Antibody changes at the calponin-homology domain of gelation factor

The surface covered by this antibody lies on the calponin-homology domain of gelation factor from Dictyostelium discoideum. It takes in the end of a helix and the loop that follows, along with a neighbouring patch of helix and loop. The binder was an Fv, made of the variable domains of a heavy chain (HC) and a light chain (LC). Every structure here was predicted, and every binding outcome was inferred from those models rather than measured.

Target sequence: NSPKAALLEWVRKQVAPYKVVVNNFTDSWCDGRVLSALTDSLKPGVREMSTLTGDAVQDIDRSMDIALEEYEIPKIMDANDMNSLPDELSVITYVSYFRDYAL

Starting design: VH: QVELVQSGAEVKKPGESLKISCKGSGYTSDVVWYGWVRQAPGKGLEWMGEIFLEDGKTEYSPSFQGQVTISADKSISTAYLQWSSLKASDTAMYYCARTGENMIGFSYWGQGTLVTVSS VL: DIALTQPASVSGSPGQSITISCTGTSSEIEYNNYISWYQQHPGKAPKLMIYEVSKRASGVSNRFSGSKSGNTASLTISGLQAEDEADYYCSSYLYISPVWVFGGGTKLTVL

The predicted pose of the binder on its target:
Amino acid sequence: NSPKAALLEWVRKQVAPYKVVVNNFTDSWCDGRVLSALTDSLKPGVREMSTLTGDAVQDIDRSMDIALEEYEIPKIMDANDMNSLPDELSVITYVSYFRDYAL
Amino acid sequence: QVELVQSGAEVKKPGESLKISCKGSGYTSDVVWYGWVRQAPGKGLEWMGEIFLEDGKTEYSPSFQGQVTISADKSISTAYLQWSSLKASDTAMYYCARTGENMIGFSYWGQGTLVTVSS
Amino acid sequence: DIALTQPASVSGSPGQSITISCTGTSSEIEYNNYISWYQQHPGKAPKLMIYEVSKRASGVSNRFSGSKSGNTASLTISGLQAEDEADYYCSSYLYISPVWVFGGGTKLTVL
Repeated sequence: NSPKAALLEWVRKQVAPYKVVVNNFTDSWCDGRVLSALTDSLKPGVREMSTLTGDAVQDIDRSMDIALEEYEIPKIMDANDMNSLPDELSVITYVSYFRDYAL
Repeated sequence: QVELVQSGAEVKKPGESLKISCKGSGYTSDVVWYGWVRQAPGKGLEWMGEIFLEDGKTEYSPSFQGQVTISADKSISTAYLQWSSLKASDTAMYYCARTGENMIGFSYWGQGTLVTVSS
Repeated sequence: DIALTQPASVSGSPGQSITISCTGTSSEIEYNNYISWYQQHPGKAPKLMIYEVSKRASGVSNRFSGSKSGNTASLTISGLQAEDEADYYCSSYLYISPVWVFGGGTKLTVL
């Protein structure tokens, strides 16, 4: 029952209403759908999934901007880095700020 | 192992109301979607809508929005499909289906409920 | 609603490979990874065979595979067997709408 596994399970529950699948803290995050759903889940309406452009870097960056604006979550990683071979610890750290906000 | 058991076949007249049920067992999580799929005699599958058991959020096909009500009672892991006024064209097999751990497909299906609406 | 287009029927002989196509819009297929395939035998409930374009559901034979190219998703059945005779439906989830869309179904006959 690792902290990583607990965080992943929390994310799965947060994004399930959005039909978004997350299996890890690496390639599941590359297209921006997980981050966008997670961002909206904390305050429904702030990141409408219907506004995703399909440009992963743009969609990730917009969600990071919203998380900074609405939740004061710092942009500790670059949207380009999340889109391409994201560092697992960086993603875990960033996502943990979302859980801390939700608590 | 997950099982979905639907209520029994119904024979109704136009204008009557009806509520059919789908009870899940063998899986205790509320983090699942229950969907309803219609299949008219000799026809294909039509998604009618679905409900997230945990919080009751619903999604409806535009073709069925306002025509049926989808509801659930999570305390007994049961989803419902309800008509206020049946039409002859509602004659069909109605399947309930449920997502698995991945929310991207219906992994489990009930046996179906045949609804016949005739005068 | 926008429908997915499948051939009404396909046929093959035991041991052959066959492919069932599912054609839609770019939002339904090309730019969409939420594509599933269902098998339905006469008088039975549908069974999920493939999800996320190409992933096999639990217990599904590796003779079944899924793929897509452009606006067409494909279900391929290799080593065709008599029990594969069934109706097959593709499905796509449009998260923007949101809706599930089913294809019209394809009857597979094994001769």

Residues are numbered sequentially along each chain, not by an antibody scheme. Binder residues carry HC or LC, and all others belong to the target. Each mutant was made from the best design so far and compared with it.

Mutant 1. LC Glu52→Ile replaced a CDR-L2 glutamate that only grazed target Val21. The mutant came out behind the starting design in the prediction and was dropped. It could not be placed on the target with confidence, so the contacts offered no explanation.

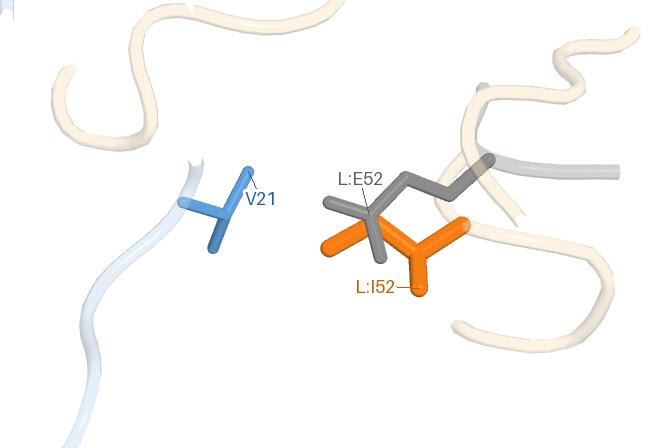
LC Glu52→Ile beside target Val21, with the old side chain in gray, the new one in orange and the target in blue. The close-ups each come from a single predicted structure, whose polar contacts are dashed; only those that persist from model to model count as bonds in the text.

Mutant 2. HC Val31→Asp put an acid in CDR-H1, where valine had brushed target Lys13 and Ala16. In the prediction it came out ahead, becoming the best design so far. The aspartate touched the same pair just as lightly, but HC Asn102 gained packing against Arg12 and Val21 and a hydrogen bond to the Val22 backbone. Meanwhile, HC Trp33 lost its hydrogen bond to the Ala16 backbone, and HC Met103 left Ala16 and Lys19. The benefit may have come from this rearrangement, from a negative charge near Lys13, or from both.

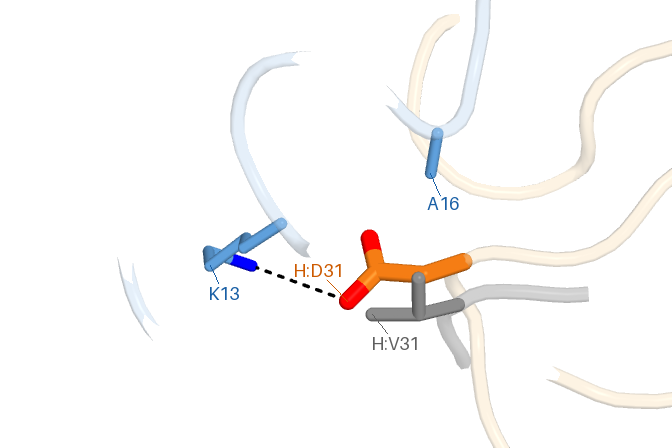
HC Val31→Asp with target Lys13 and Ala16.

Mutant 3. LC Ile96→Arg changed a CDR-L3 residue that scarcely reached target Met49 and Ser50. This mutant came out ahead in the prediction, and the arginine was carried forward with HC Asp31. It lay against Ser50 and Thr53 and hydrogen-bonded to the backbone of Leu52 and Thr53, while LC Tyr95 gained packing on Leu52. A long side chain tipped with hydrogen-bond donors probably suited the exposed carbonyls of this loop.

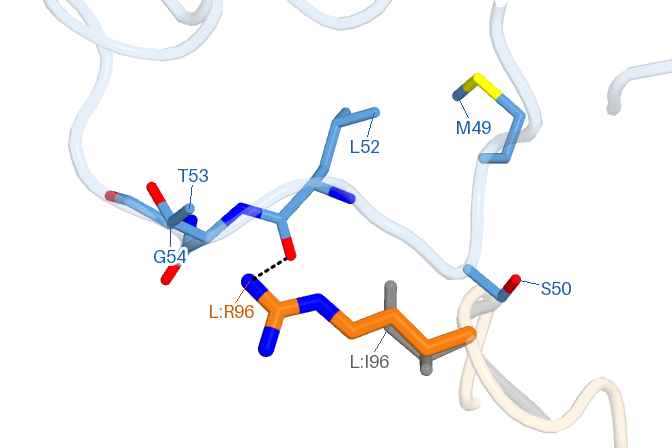
LC Ile96→Arg with target Met49, Ser50, Leu52, Thr53 and Gly54.

Mutant 4. HC Ile104→Glu introduced a charge in CDR-H3, where isoleucine had rested on target Lys19 and Val21. It came out far behind in the prediction and was discarded. The glutamate held no stable contact. Although HC Trp33, HC Glu50 and HC Met103 gained contacts, HC Asn102 lost its packing on Val21 and LC Arg96 its packing on Thr53. A carboxylate is costly to strip of water, and it was probably a poor neighbour for the nonpolar Val21, even with a lysine nearby.

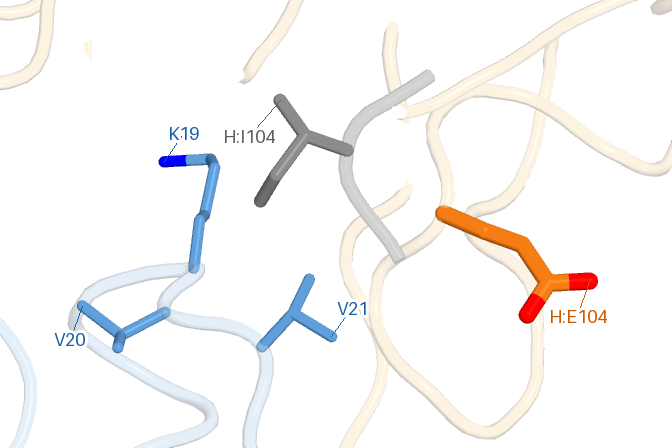
HC Ile104→Glu with target Lys19, Val20 and Val21.

Mutant 5. HC Trp33→Glu exchanged the CDR-H1 ring that lay over target Pro17 and Lys19 for an acid. The prediction put this mutant far behind, so tryptophan stayed. No reliable pose emerged. Presumably glutamate could not replace the broad face that the indole offered to the proline ring and the lysine's carbon chain.

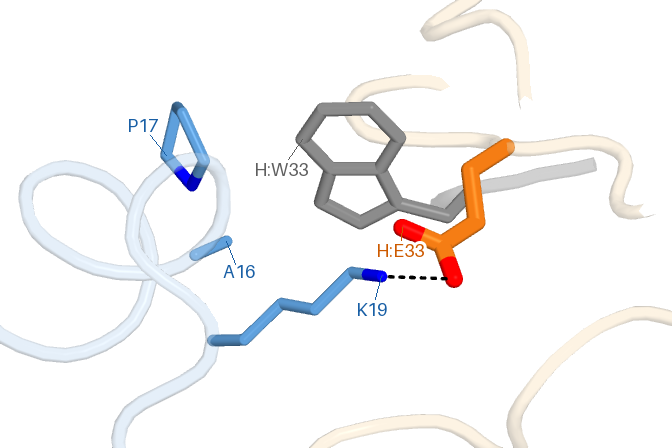
HC Trp33→Glu with target Ala16, Pro17 and Lys19.

Mutant 6. HC Asn102→Gln lengthened a CDR-H3 amide by one methylene. The asparagine had sat against target Arg12 and Val21 and hydrogen-bonded to Asn23 and the Val22 backbone. Glutamine came out far behind in the prediction and was not kept. It packed and hydrogen-bonded only with Arg12, and extra packing by HC Glu50 and LC Arg96 did not compensate. The longer side chain seems to have carried the amide out of register with the target loop.

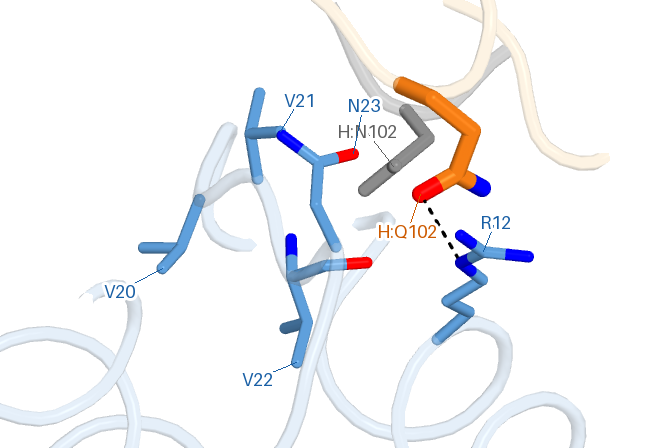
HC Asn102→Gln with target Arg12, Val20, Val21, Val22 and Asn23.

Mutant 7. HC Trp33→Arg placed a long, positive side chain where tryptophan covered target Pro17 and Lys19. It finished far behind the best design so far in the prediction and was set aside. Its position on the target was uncertain. Since both charges fared poorly here, loss of the aromatic ring was the likeliest common cause.

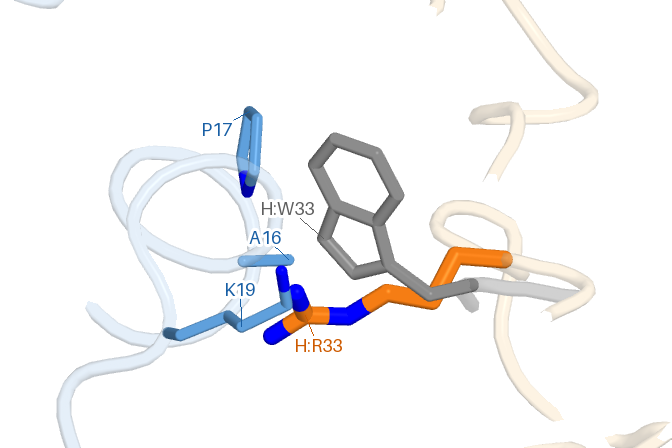
HC Trp33→Arg, with the mutant laid onto the earlier design's pose, beside target Ala16, Pro17 and Lys19.

Mutant 8. HC Ile104→Pro substituted a compact ring for the isoleucine that leaned on target Lys19 and Val21. The two designs came out about level in the prediction, and isoleucine was retained. Proline still packed against Val21, though no longer against Lys19. Taken with the glutamate mutant, this suggested that nonpolar contact with Val21 mattered more than the exact shape providing it.

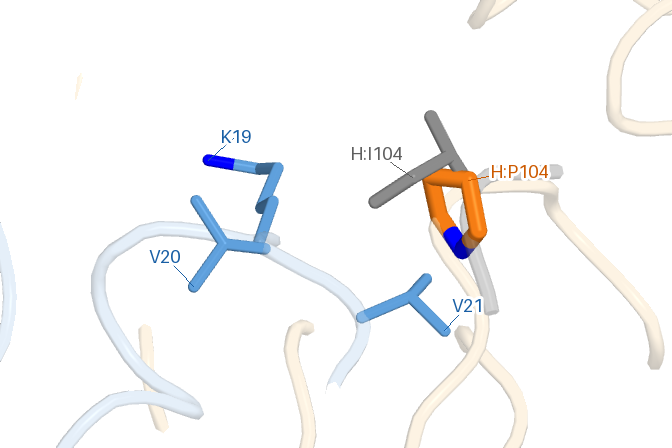
HC Ile104→Pro with target Lys19, Val20 and Val21.

Mutant 9. HC Glu50→Tyr swapped a CDR-H2 acid, salt-bridged to target Lys19, for a neutral aromatic residue. In the prediction the mutant came out far behind, and glutamate remained. Tyrosine found no lasting partner, HC Trp33 and HC Phe52 came off Pro17, and HC Asn102 came off Val21. LC Tyr34 did gain a hydrogen bond to the Val21 backbone, and LC Arg96 gained packing on Leu52. Lost charge and added bulk may both have unsettled the heavy chain's fit, but this mutant could not separate them.

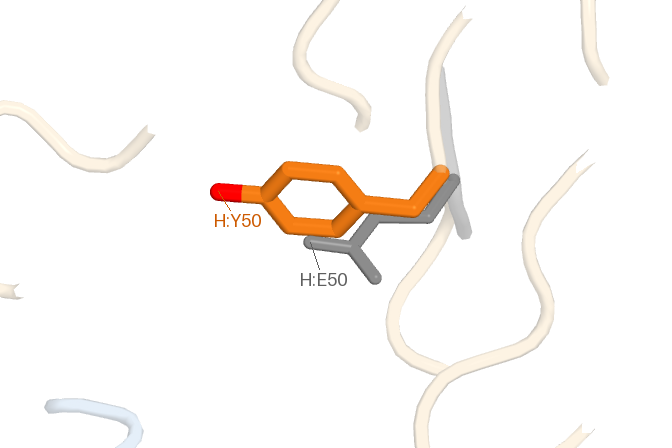
HC Glu50→Tyr, with the old binder laid onto the new pose and no target residue near enough to draw.

Mutant 10. LC Arg96→Thr shortened the residue that touched target Ser50 and Thr53 and bonded to the backbone of Leu52 and Thr53. Threonine came out behind in the prediction, leaving arginine in place. It merely skimmed Met49, Ser50 and Leu52. Its hydroxyl can donate a hydrogen bond, but probably lacked the reach to do so here.

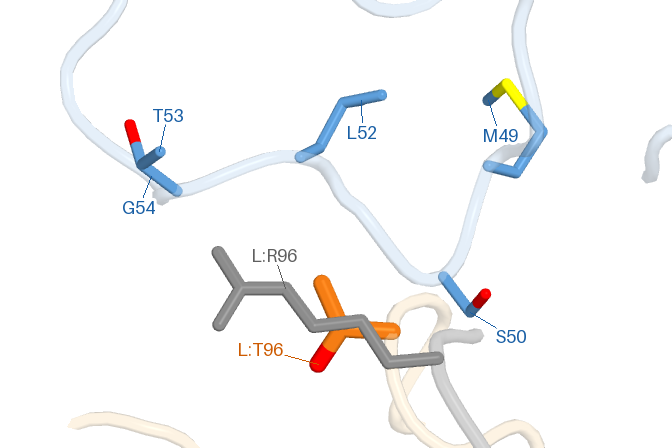
LC Arg96→Thr with target Met49, Ser50, Leu52, Thr53 and Gly54.

Mutant 11. HC Phe52→Val put a smaller hydrophobic residue in CDR-H2, where the phenyl ring pressed on target Ala16 and Pro17. The prediction left it far behind, and it went no further. With no dependable model of the complex, the cause was uncertain, but valine was plausibly too short to cover the end of the helix.

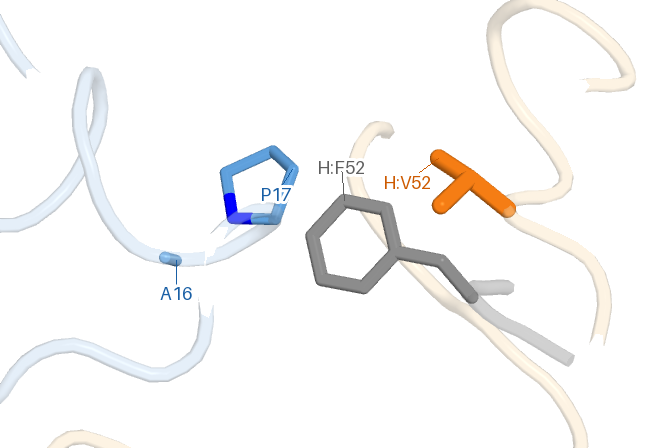
HC Phe52→Val with target Ala16 and Pro17.

Mutant 12. LC Tyr95→Trp enlarged a CDR-L3 ring that lay against target Arg33 and Leu52 and hydrogen-bonded to Arg33. The result was roughly a tie in the prediction, so tyrosine was kept. Tryptophan preserved the packing without the hydrogen bond. A salt bridge between HC Asp31 and Lys13, by then present in the best design so far, also disappeared. Either ring seemed able to supply the surface needed here.

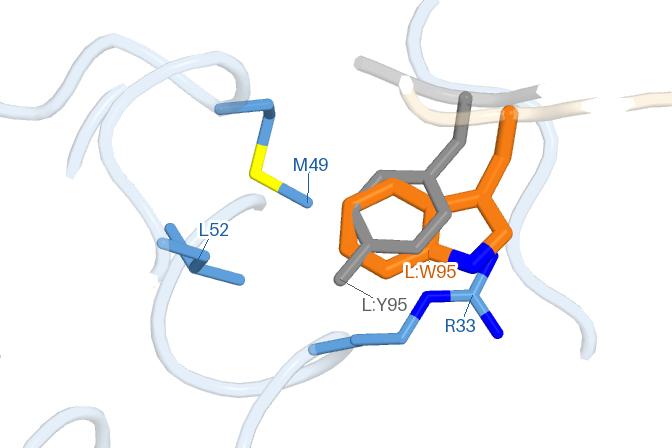
LC Tyr95→Trp with target Arg33, Met49 and Leu52.

Mutant 13. LC Arg96→Asn set a short amide where arginine reached target Ser50, Leu52 and Thr53. This change came out behind in the prediction and was not adopted. Asparagine made no persistent contact, LC Tyr95 slipped off Leu52, and HC Asp31 lost its salt bridge. As with threonine, polarity apparently could not stand in for arginine's length or charge.

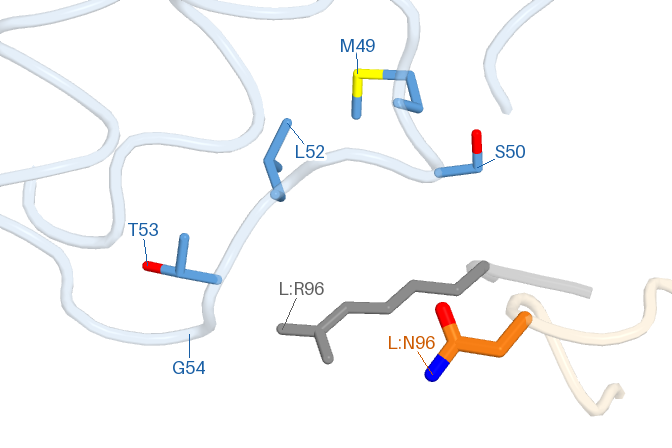
LC Arg96→Asn with target Met49, Ser50, Leu52, Thr53 and Gly54.

Mutant 14. HC Asp31→Pro replaced the aspartate that was salt-bridged to target Lys13. The prediction placed proline behind, and aspartate stayed. Proline made only glancing contact with Lys13 and Ala16, HC Glu101 came near the like-charged Glu9, and LC Tyr95 lost its packing on Leu52. Valine and proline both trailed aspartate, which pointed to a benefit from the charge, though proline may also have constrained the loop.

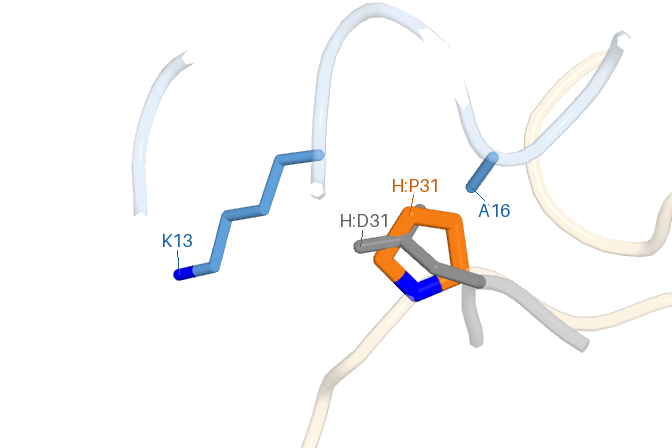
HC Asp31→Pro with target Lys13 and Ala16.

Mutant 15. LC Trp100→Val shrank a CDR-L3 residue that hardly met target Lys19. It came out ahead in the prediction and became the best design so far. Valine was just as marginal a contact, and the gains lay elsewhere. HC Trp33 recovered its hydrogen bond to the Ala16 backbone, HC Lys57 formed one to the Pro17 backbone, and LC Arg96 packed against Leu52. Removing bulk may have let the surrounding loops settle more closely onto the target.

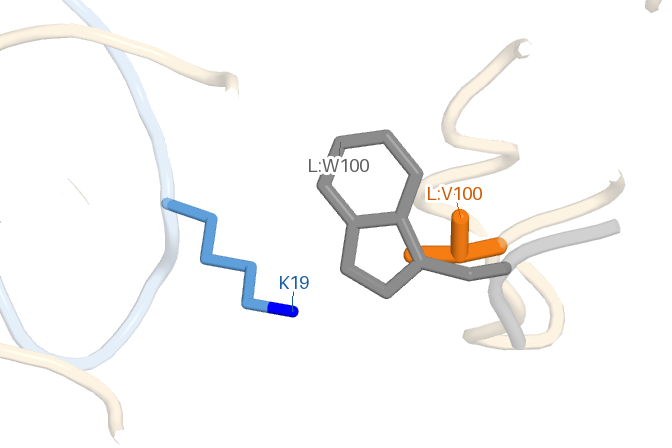
LC Trp100→Val with target Lys19.

The best design overall combined HC Val31→Asp, LC Ile96→Arg and LC Trp100→Val. It came out far ahead of the starting design in the prediction, with a confidently modelled interface.

Final design: VH: QVELVQSGAEVKKPGESLKISCKGSGYTSDDVWYGWVRQAPGKGLEWMGEIFLEDGKTEYSPSFQGQVTISADKSISTAYLQWSSLKASDTAMYYCARTGENMIGFSYWGQGTLVTVSS VL: DIALTQPASVSGSPGQSITISCTGTSSEIEYNNYISWYQQHPGKAPKLMIYEVSKRASGVSNRFSGSKSGNTASLTISGLQAEDEADYYCSSYLYRSPVVVFGGGTKLTVL

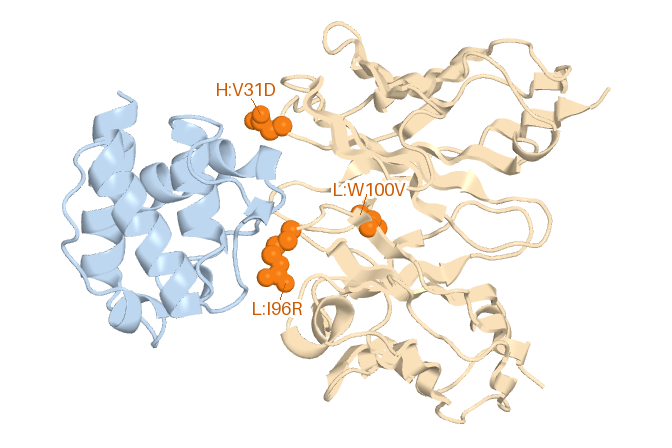
The whole final complex, with the target in pale blue, the binder in pale orange and the side chains that differ from the start as orange spheres.

At the centre of this site, the predictions favored large aromatic residues, HC Trp33 and HC Phe52, over target Ala16 and Pro17, and an acid, HC Glu50, paired with Lys19. HC Glu59 and LC Tyr93 also met that lysine, though neither was varied. Along the adjoining loop, they favored the short amide of HC Asn102 and a nonpolar residue, isoleucine or proline, at HC position 104 against Val21. Further out, they favored an acid at HC position 31 near Lys13 and arginine at LC position 96 to reach the backbone around Leu52. LC position 95 accepted tyrosine or tryptophan, and LC position 100 did better with valine than with tryptophan.

The changes to avoid, by these predictions, were trading the central rings for charged or smaller residues, replacing HC Glu50 with a bulky neutral one, lengthening HC Asn102, putting an acid at HC position 104 and shortening LC Arg96. Proline at HC position 31 and isoleucine at LC position 52 carried smaller predicted costs.